# Mutating a minibinder against ThiS

The target is the bacterial thiamine biosynthesis protein ThiS.

Target sequence: MKVVVNGQERKIDRSSTGLDLLRVLELDPRTVVVELNKEIVRRTALSETRLRDGDRIEIVHFVGGG

Starting binder: LRRELAAIFFRILDEAERGSSTADAALVAFLREGTREYYRLEGRARRLWARVMDFAQRKAREILDSPGGSVRAQARAALREIRAEVRRELL

Predicted structure:
Amino acid sequence: MKVVVNGQERKIDRSSTGLDLLRVLELDPRTVVVELNKEIVRRTALSETRLRDGDRIEIVHFVGGG
Amino acid sequence: LRRELAAIFFRILDEAERGSSTADAALVAFLREGTREYYRLEGRARRLWARVMDFAQRKAREILDSPGGSVRAQARAALREIRAEVRRELL
């Protein structure tokens, strides 16, 4: 299926979750904010949130080490 | 310098809220634009900017780790607190 991540189309496996997407992108869930279809996804919900064809995802990394 | 950084933060906040249909999206847009500015700044300006960004990111983490409640309401509250923090730190 196809999703849009940060404005760019990406093919992912069917039945992918938000957590699966972060794994494919090699991103640590603790370092990002995930927005699915204009709603923030809680970190604990990533593994239970199934993605669907045409979903729009924004991923923003935290900055700084402070 | 502080007042100039505050003005930039307020512009980013205003644009994020004006351009977003949900408080969730506004908070994410603020974090995105704030991150872009962090990397454009250098030296003392970057360090001051980072103090506000650290606060904002802590608010976002609180939402992400929250066991329940309305994320939208929490995001709306976080945006108000971020504005207050800009005033506190930079004005």

All structures and shifts in binding described here come from computation, not experiment.

## L64Q/S66Q/R72F

Binder L64 rests against target V33, R43 and F62, S66 hydrogen-bonds to target R42, and R72 pairs with target E39. Replacing all three is predicted to destabilize the complex greatly. Q64 reaches the target's V32 backbone but leaves F62, Q66 keeps only a backbone bond, and the salt bridge disappears. Any of these losses could contribute.

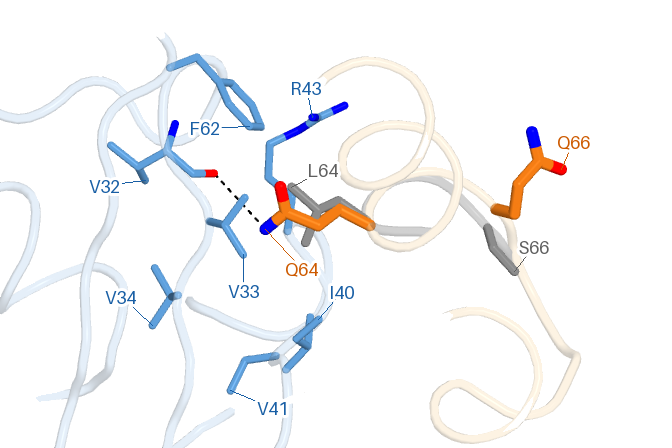
L64Q and S66Q near target V33, R43 and F62, with old side chains gray, new ones orange and target residues blue. Here and below, any dashes link polar atoms that lie close in one sampled model; the text counts only contacts that most of the models share.

## L64E

This variant changes only the helix 3 leucine that touches target V33, R43 and F62. The modelled interaction gets much weaker. E64 retains just the V33 contact, suggesting that a charge is poorly suited to this largely nonpolar patch.

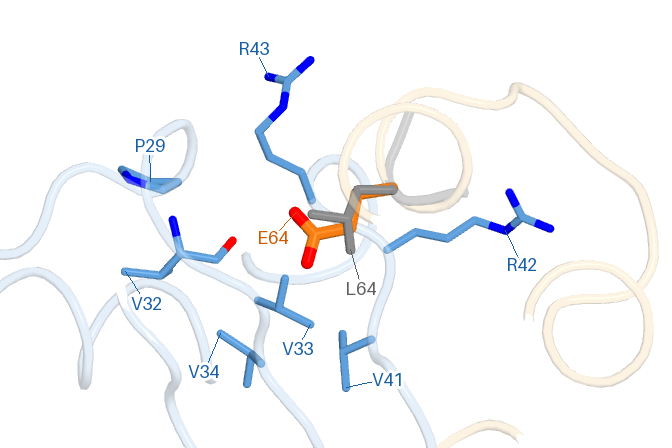
L64E near target V33, R42 and R43.

## D24S/D54N/L64A

Binder D24 contacts target E39 and I40, D54 grazes target V63, and L64 covers the same patch as before. The variant comes out far behind in the prediction. S24 keeps its bond to the I40 backbone but loses packing there, N54 stays peripheral, and A64 retains only a backbone bond. Lost packing is a plausible cause, though no mutation is isolated.

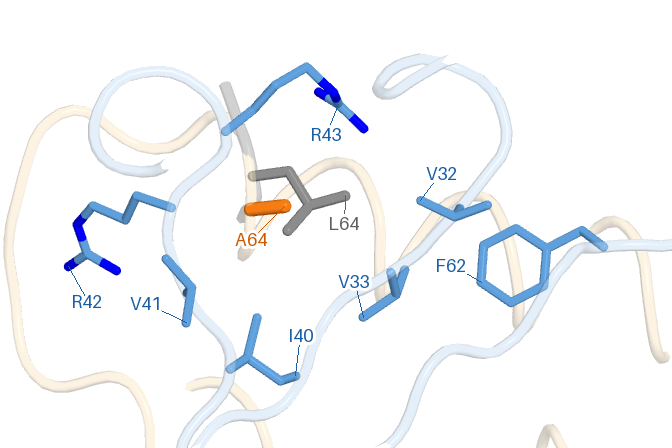
L64A near target V33, R43 and F62.

## T22Q/D24M/R72K

Binder T22 and D24 hydrogen-bond to the target backbone at K38 and I40, while R72 pairs with target E39. Together the mutations are predicted to be very harmful. The binder cannot be placed reliably, so a disrupted hold on this target loop is only a guess.

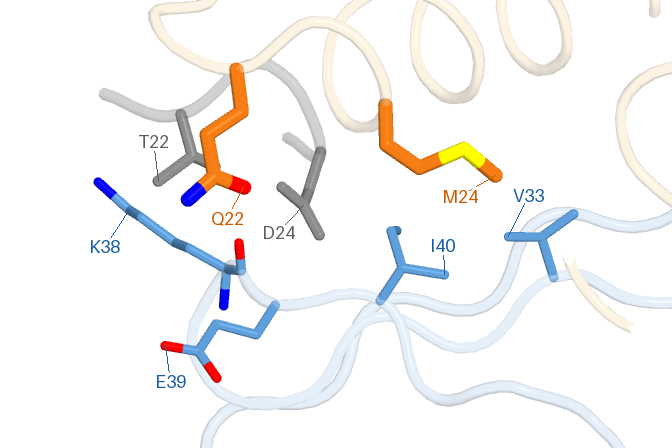
D24M and T22Q with target K38, E39 and I40.

## S21E

Binder S21, in a loop, only brushes target K38. The prediction is essentially unchanged, and the starting design stays. E21 remains just as marginal, forming no salt bridge despite its complementary charge.

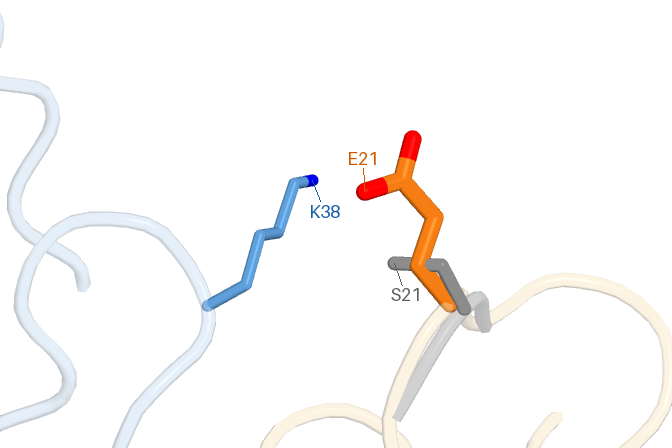
S21E beside target K38.

## Q57K

In helix 3, Q57 lies against target F62 and V63 and hydrogen-bonds to the V63 backbone. Lysine is predicted to destabilize the complex. K57 touches only F62, and binder Y38 also loses V63. The glutamine amide probably supplies a bond that lysine cannot reproduce here.

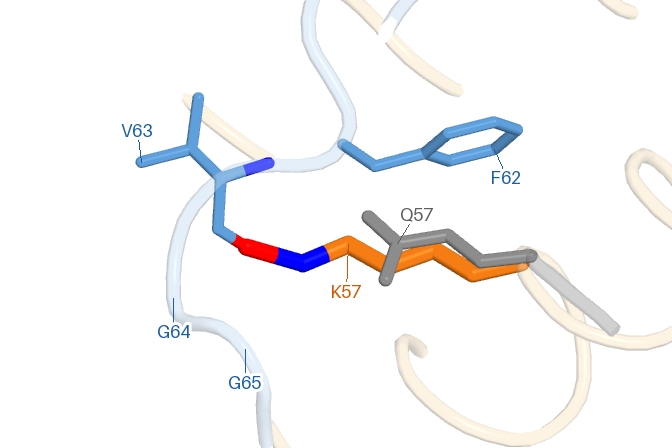
Q57K near target F62 and V63.

## R61W

Binder R61 leans on target F62. With tryptophan, the modelled interaction gets weaker. W61 still meets F62, so the contacts do not explain the decline.

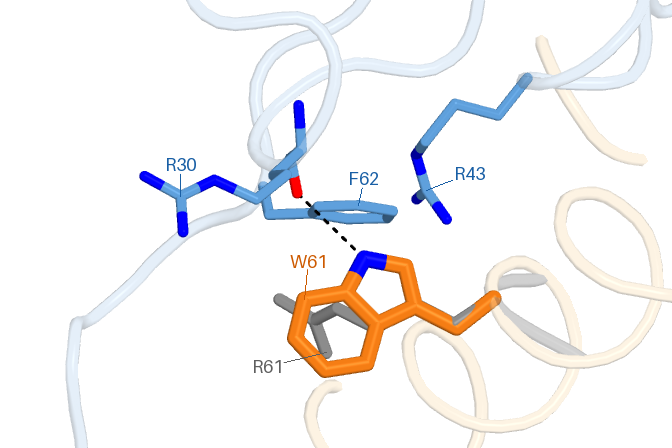
R61W near target R30, R43 and F62.

## Y39A/A50F/Q74E

Binder Y39 touches target V63, A50 has no lasting contact, and Q74 hydrogen-bonds to target R42. This combination comes out ahead in the prediction and becomes the best design so far. A39 leaves the interface, F50 covers target V63 and G64, E74 forms a salt bridge with R42, and binder A25 gains target K38. Aromatic packing and charge pairing may both help, but their shares are unresolved.

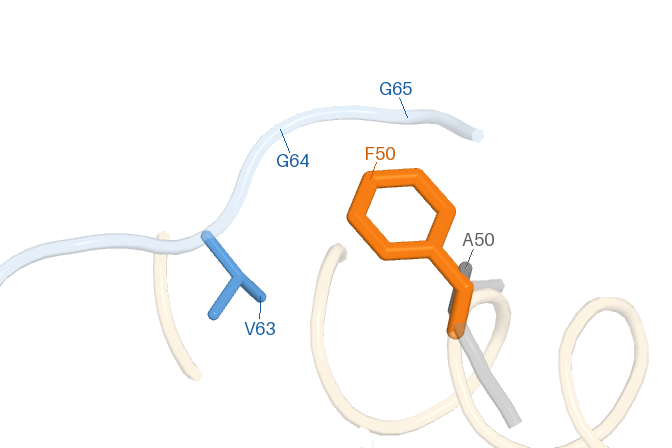
A50F near target V63, G64 and G65.

## Q57I

Binder Q57 still contacts target F62 and bonds to the V63 backbone. Isoleucine is predicted to be very harmful. I57 keeps F62 but has no side-chain hydrogen bond to offer, and binder L64 loses its packing against target R43. As with lysine, the missing bond is a likely cause.

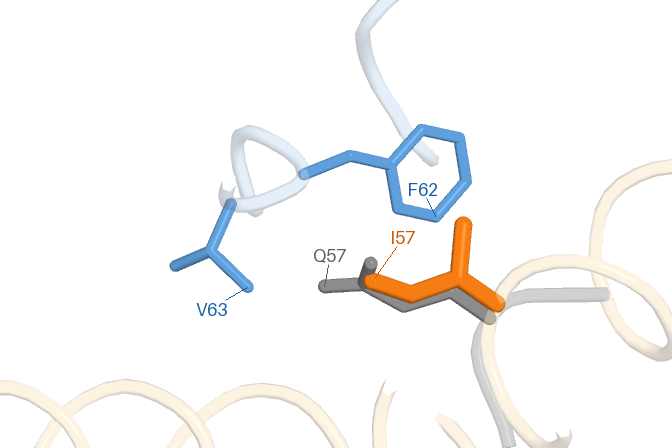
Q57I beside target F62 and V63.

## F50H

The binder's new F50 sits over target V63 and G64. Histidine falls behind in the prediction. H50 merely skims the target's tail, and binder A25 loses target K38. The larger, less polar phenyl ring appears to suit this surface better.

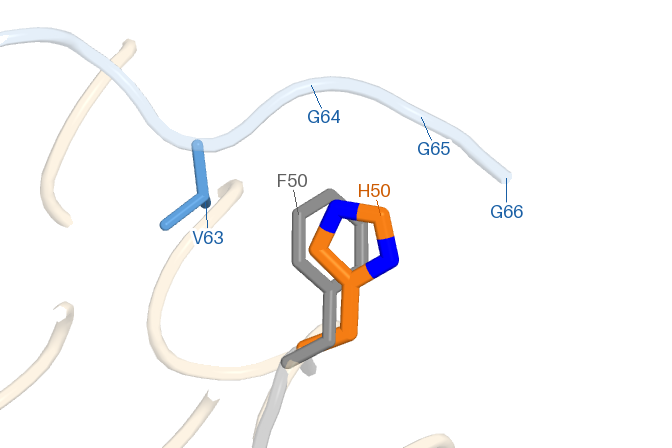
F50H near target V63 through G66.

## V71S

Binder V71, in the loop before helix 4, presses against target I40 and R42. Serine is predicted to stabilize the complex and is carried forward. S71 hardly reaches either residue, but the backbone of binder S70 gains a hydrogen bond to R42. A smaller side chain may let the loop settle around the arginine.

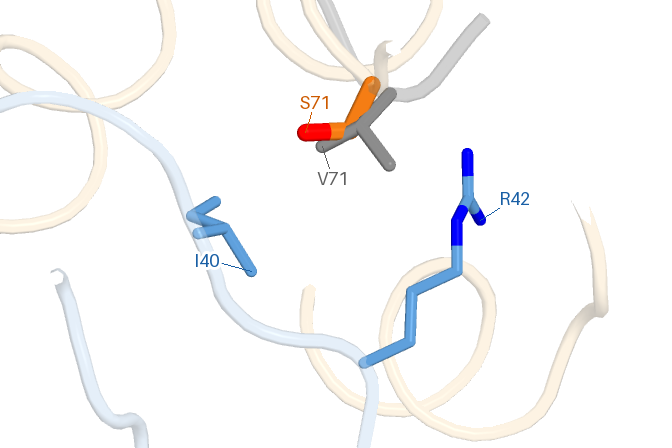
V71S beside target I40 and R42.

## A77R

In helix 4, binder A77 makes no persistent target contact. Arginine is predicted to be harmless but brings no gain and is not kept. R77 finds no partner either, which probably explains the indifference.

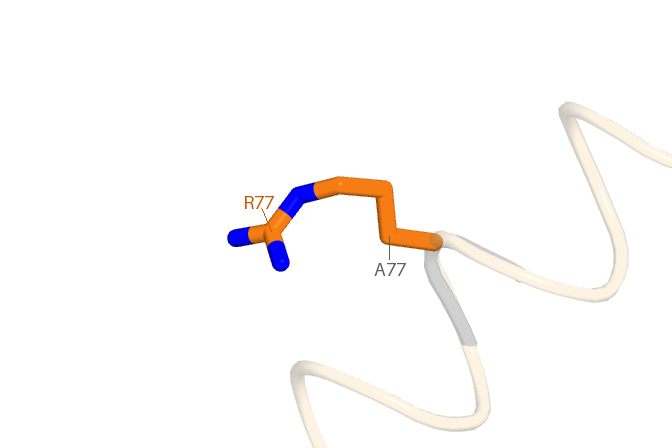
A77R, with no target residue close enough to draw.

## D65Q

Binder D65 forms a salt bridge with target R43. The variant comes out level with the best design so far, and D65 stays. Q65 only grazes R43, suggesting that the bridge adds little, perhaps because water competes for both charges.

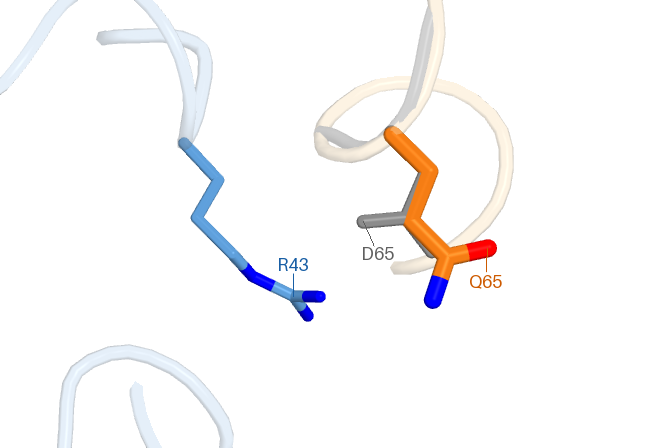
D65Q beside target R43.

## D24F

In helix 2, D24 fits against target E39 and I40 and bonds to the I40 backbone. Phenylalanine is predicted to destabilize the complex severely. No dependable binding arrangement emerges. The ring cannot make the bond and may crowd the site, consistent with the earlier variant carrying methionine here.

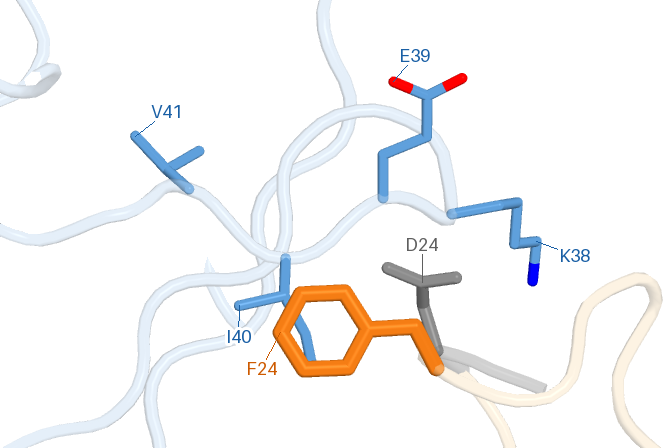
D24F laid onto the earlier design's pose, near target K38 through V41.

## T35G

Binder T35, in helix 2, touches target V63. The modelled interaction gets stronger with glycine, and the mutation is kept. G35 has little contact with V63, while binder Y38 now reaches target G64. Although glycine usually costs helix stability, removing the side chain may make room for the target's tail.

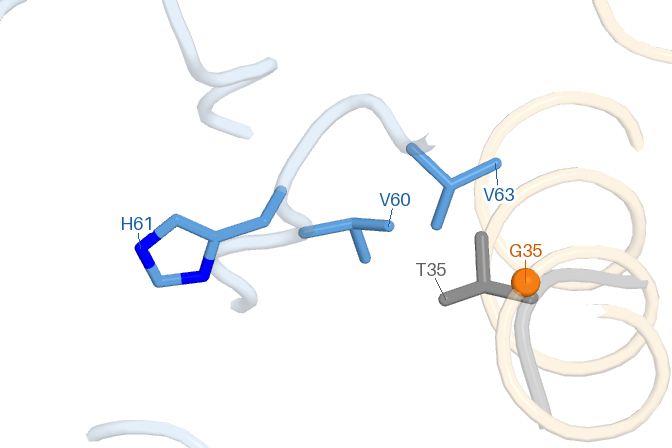
T35G near target V60, H61 and V63.

## S70Q

Binder S70 bonds to target R42 through its backbone. Glutamine is predicted to be neutral and is not adopted. Q70 preserves the bond, presumably because it does not depend on the side chain.

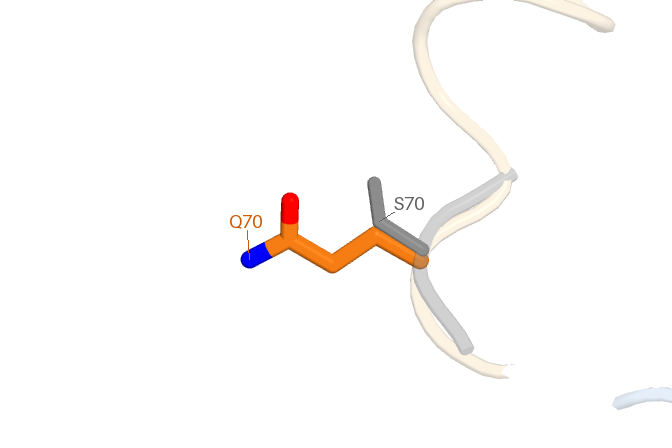
S70Q, with no target residue near enough to show.

## A25R

Binder A25 nestles against target K38. Arginine comes out behind in the prediction. This happens even though R25 forms a salt bridge with target E35 and binder S21 gains a bond to K38. The contacts offer no clear explanation, though confining a long, charged side chain may be costly.

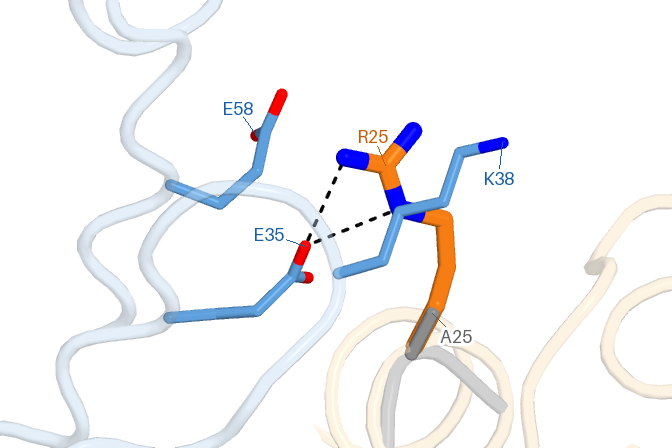
A25R near target E35, K38 and E58.

## S66R

Binder S66 hydrogen-bonds to target R42 through both backbone and side chain. The modelled interaction holds about steady with arginine, and serine stays. R66 keeps only the backbone bond, so the hydroxyl seems dispensable.

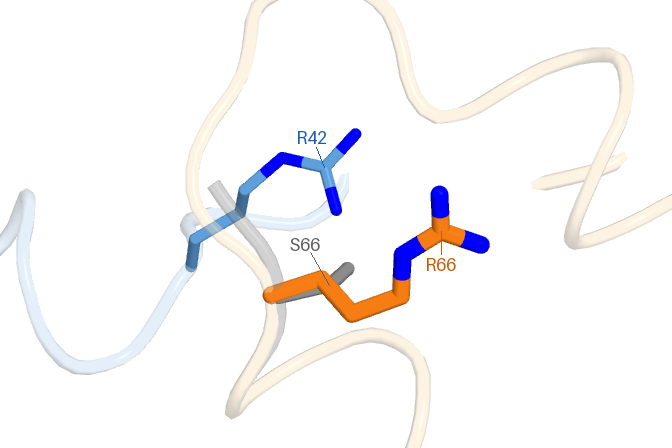
S66R beside target R42.

## Y39A/A50F/Q74E/V71S/T35G

The best design overall carries these five mutations. It comes out far ahead of the start in the prediction, with a confidently modelled interface.

Final binder: LRRELAAIFFRILDEAERGSSTADAALVAFLREGGREYARLEGRARRLWFRVMDFAQRKAREILDSPGGSSRAEARAALREIRAEVRRELL

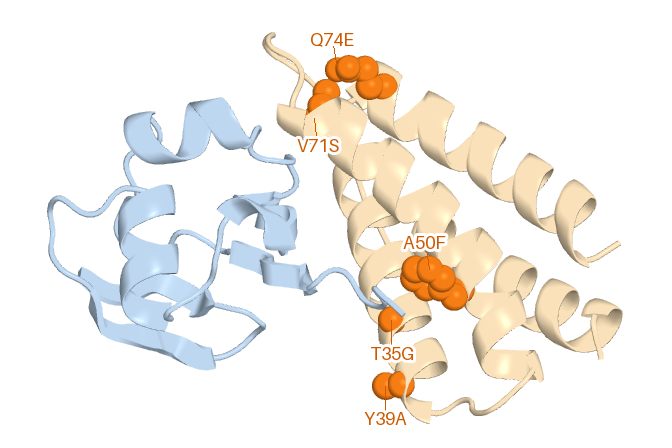
The whole final complex, with the target pale blue, the binder pale orange and the mutated side chains as orange spheres.

The predictions favor nonpolar cover for the target's hydrophobic surface: leucine at binder position 64 against V33 and F62, and phenylalanine at 50 against V63 and G64. They also favor polar side chains that bond to the target backbone, with binder D24 reaching I40 and Q57 reaching V63. Binder V28 and R32 contact the target's strands, but neither is tested.

Around target R42, the preferred arrangement is a binder loop offering backbone hydrogen bonds, with E74 nearby as a charge partner. Small residues at binder positions 35 and 71 are predicted to help, apparently by letting neighbors engage.

The changes to avoid are bulk at binder position 24, polar or very small residues at 64, loss of the amide at 57, histidine at 50, arginine at 25 and tryptophan at 61. A salt bridge alone is no guarantee of stronger predicted binding, which seems to depend more on close fit and well-placed hydrogen bonds.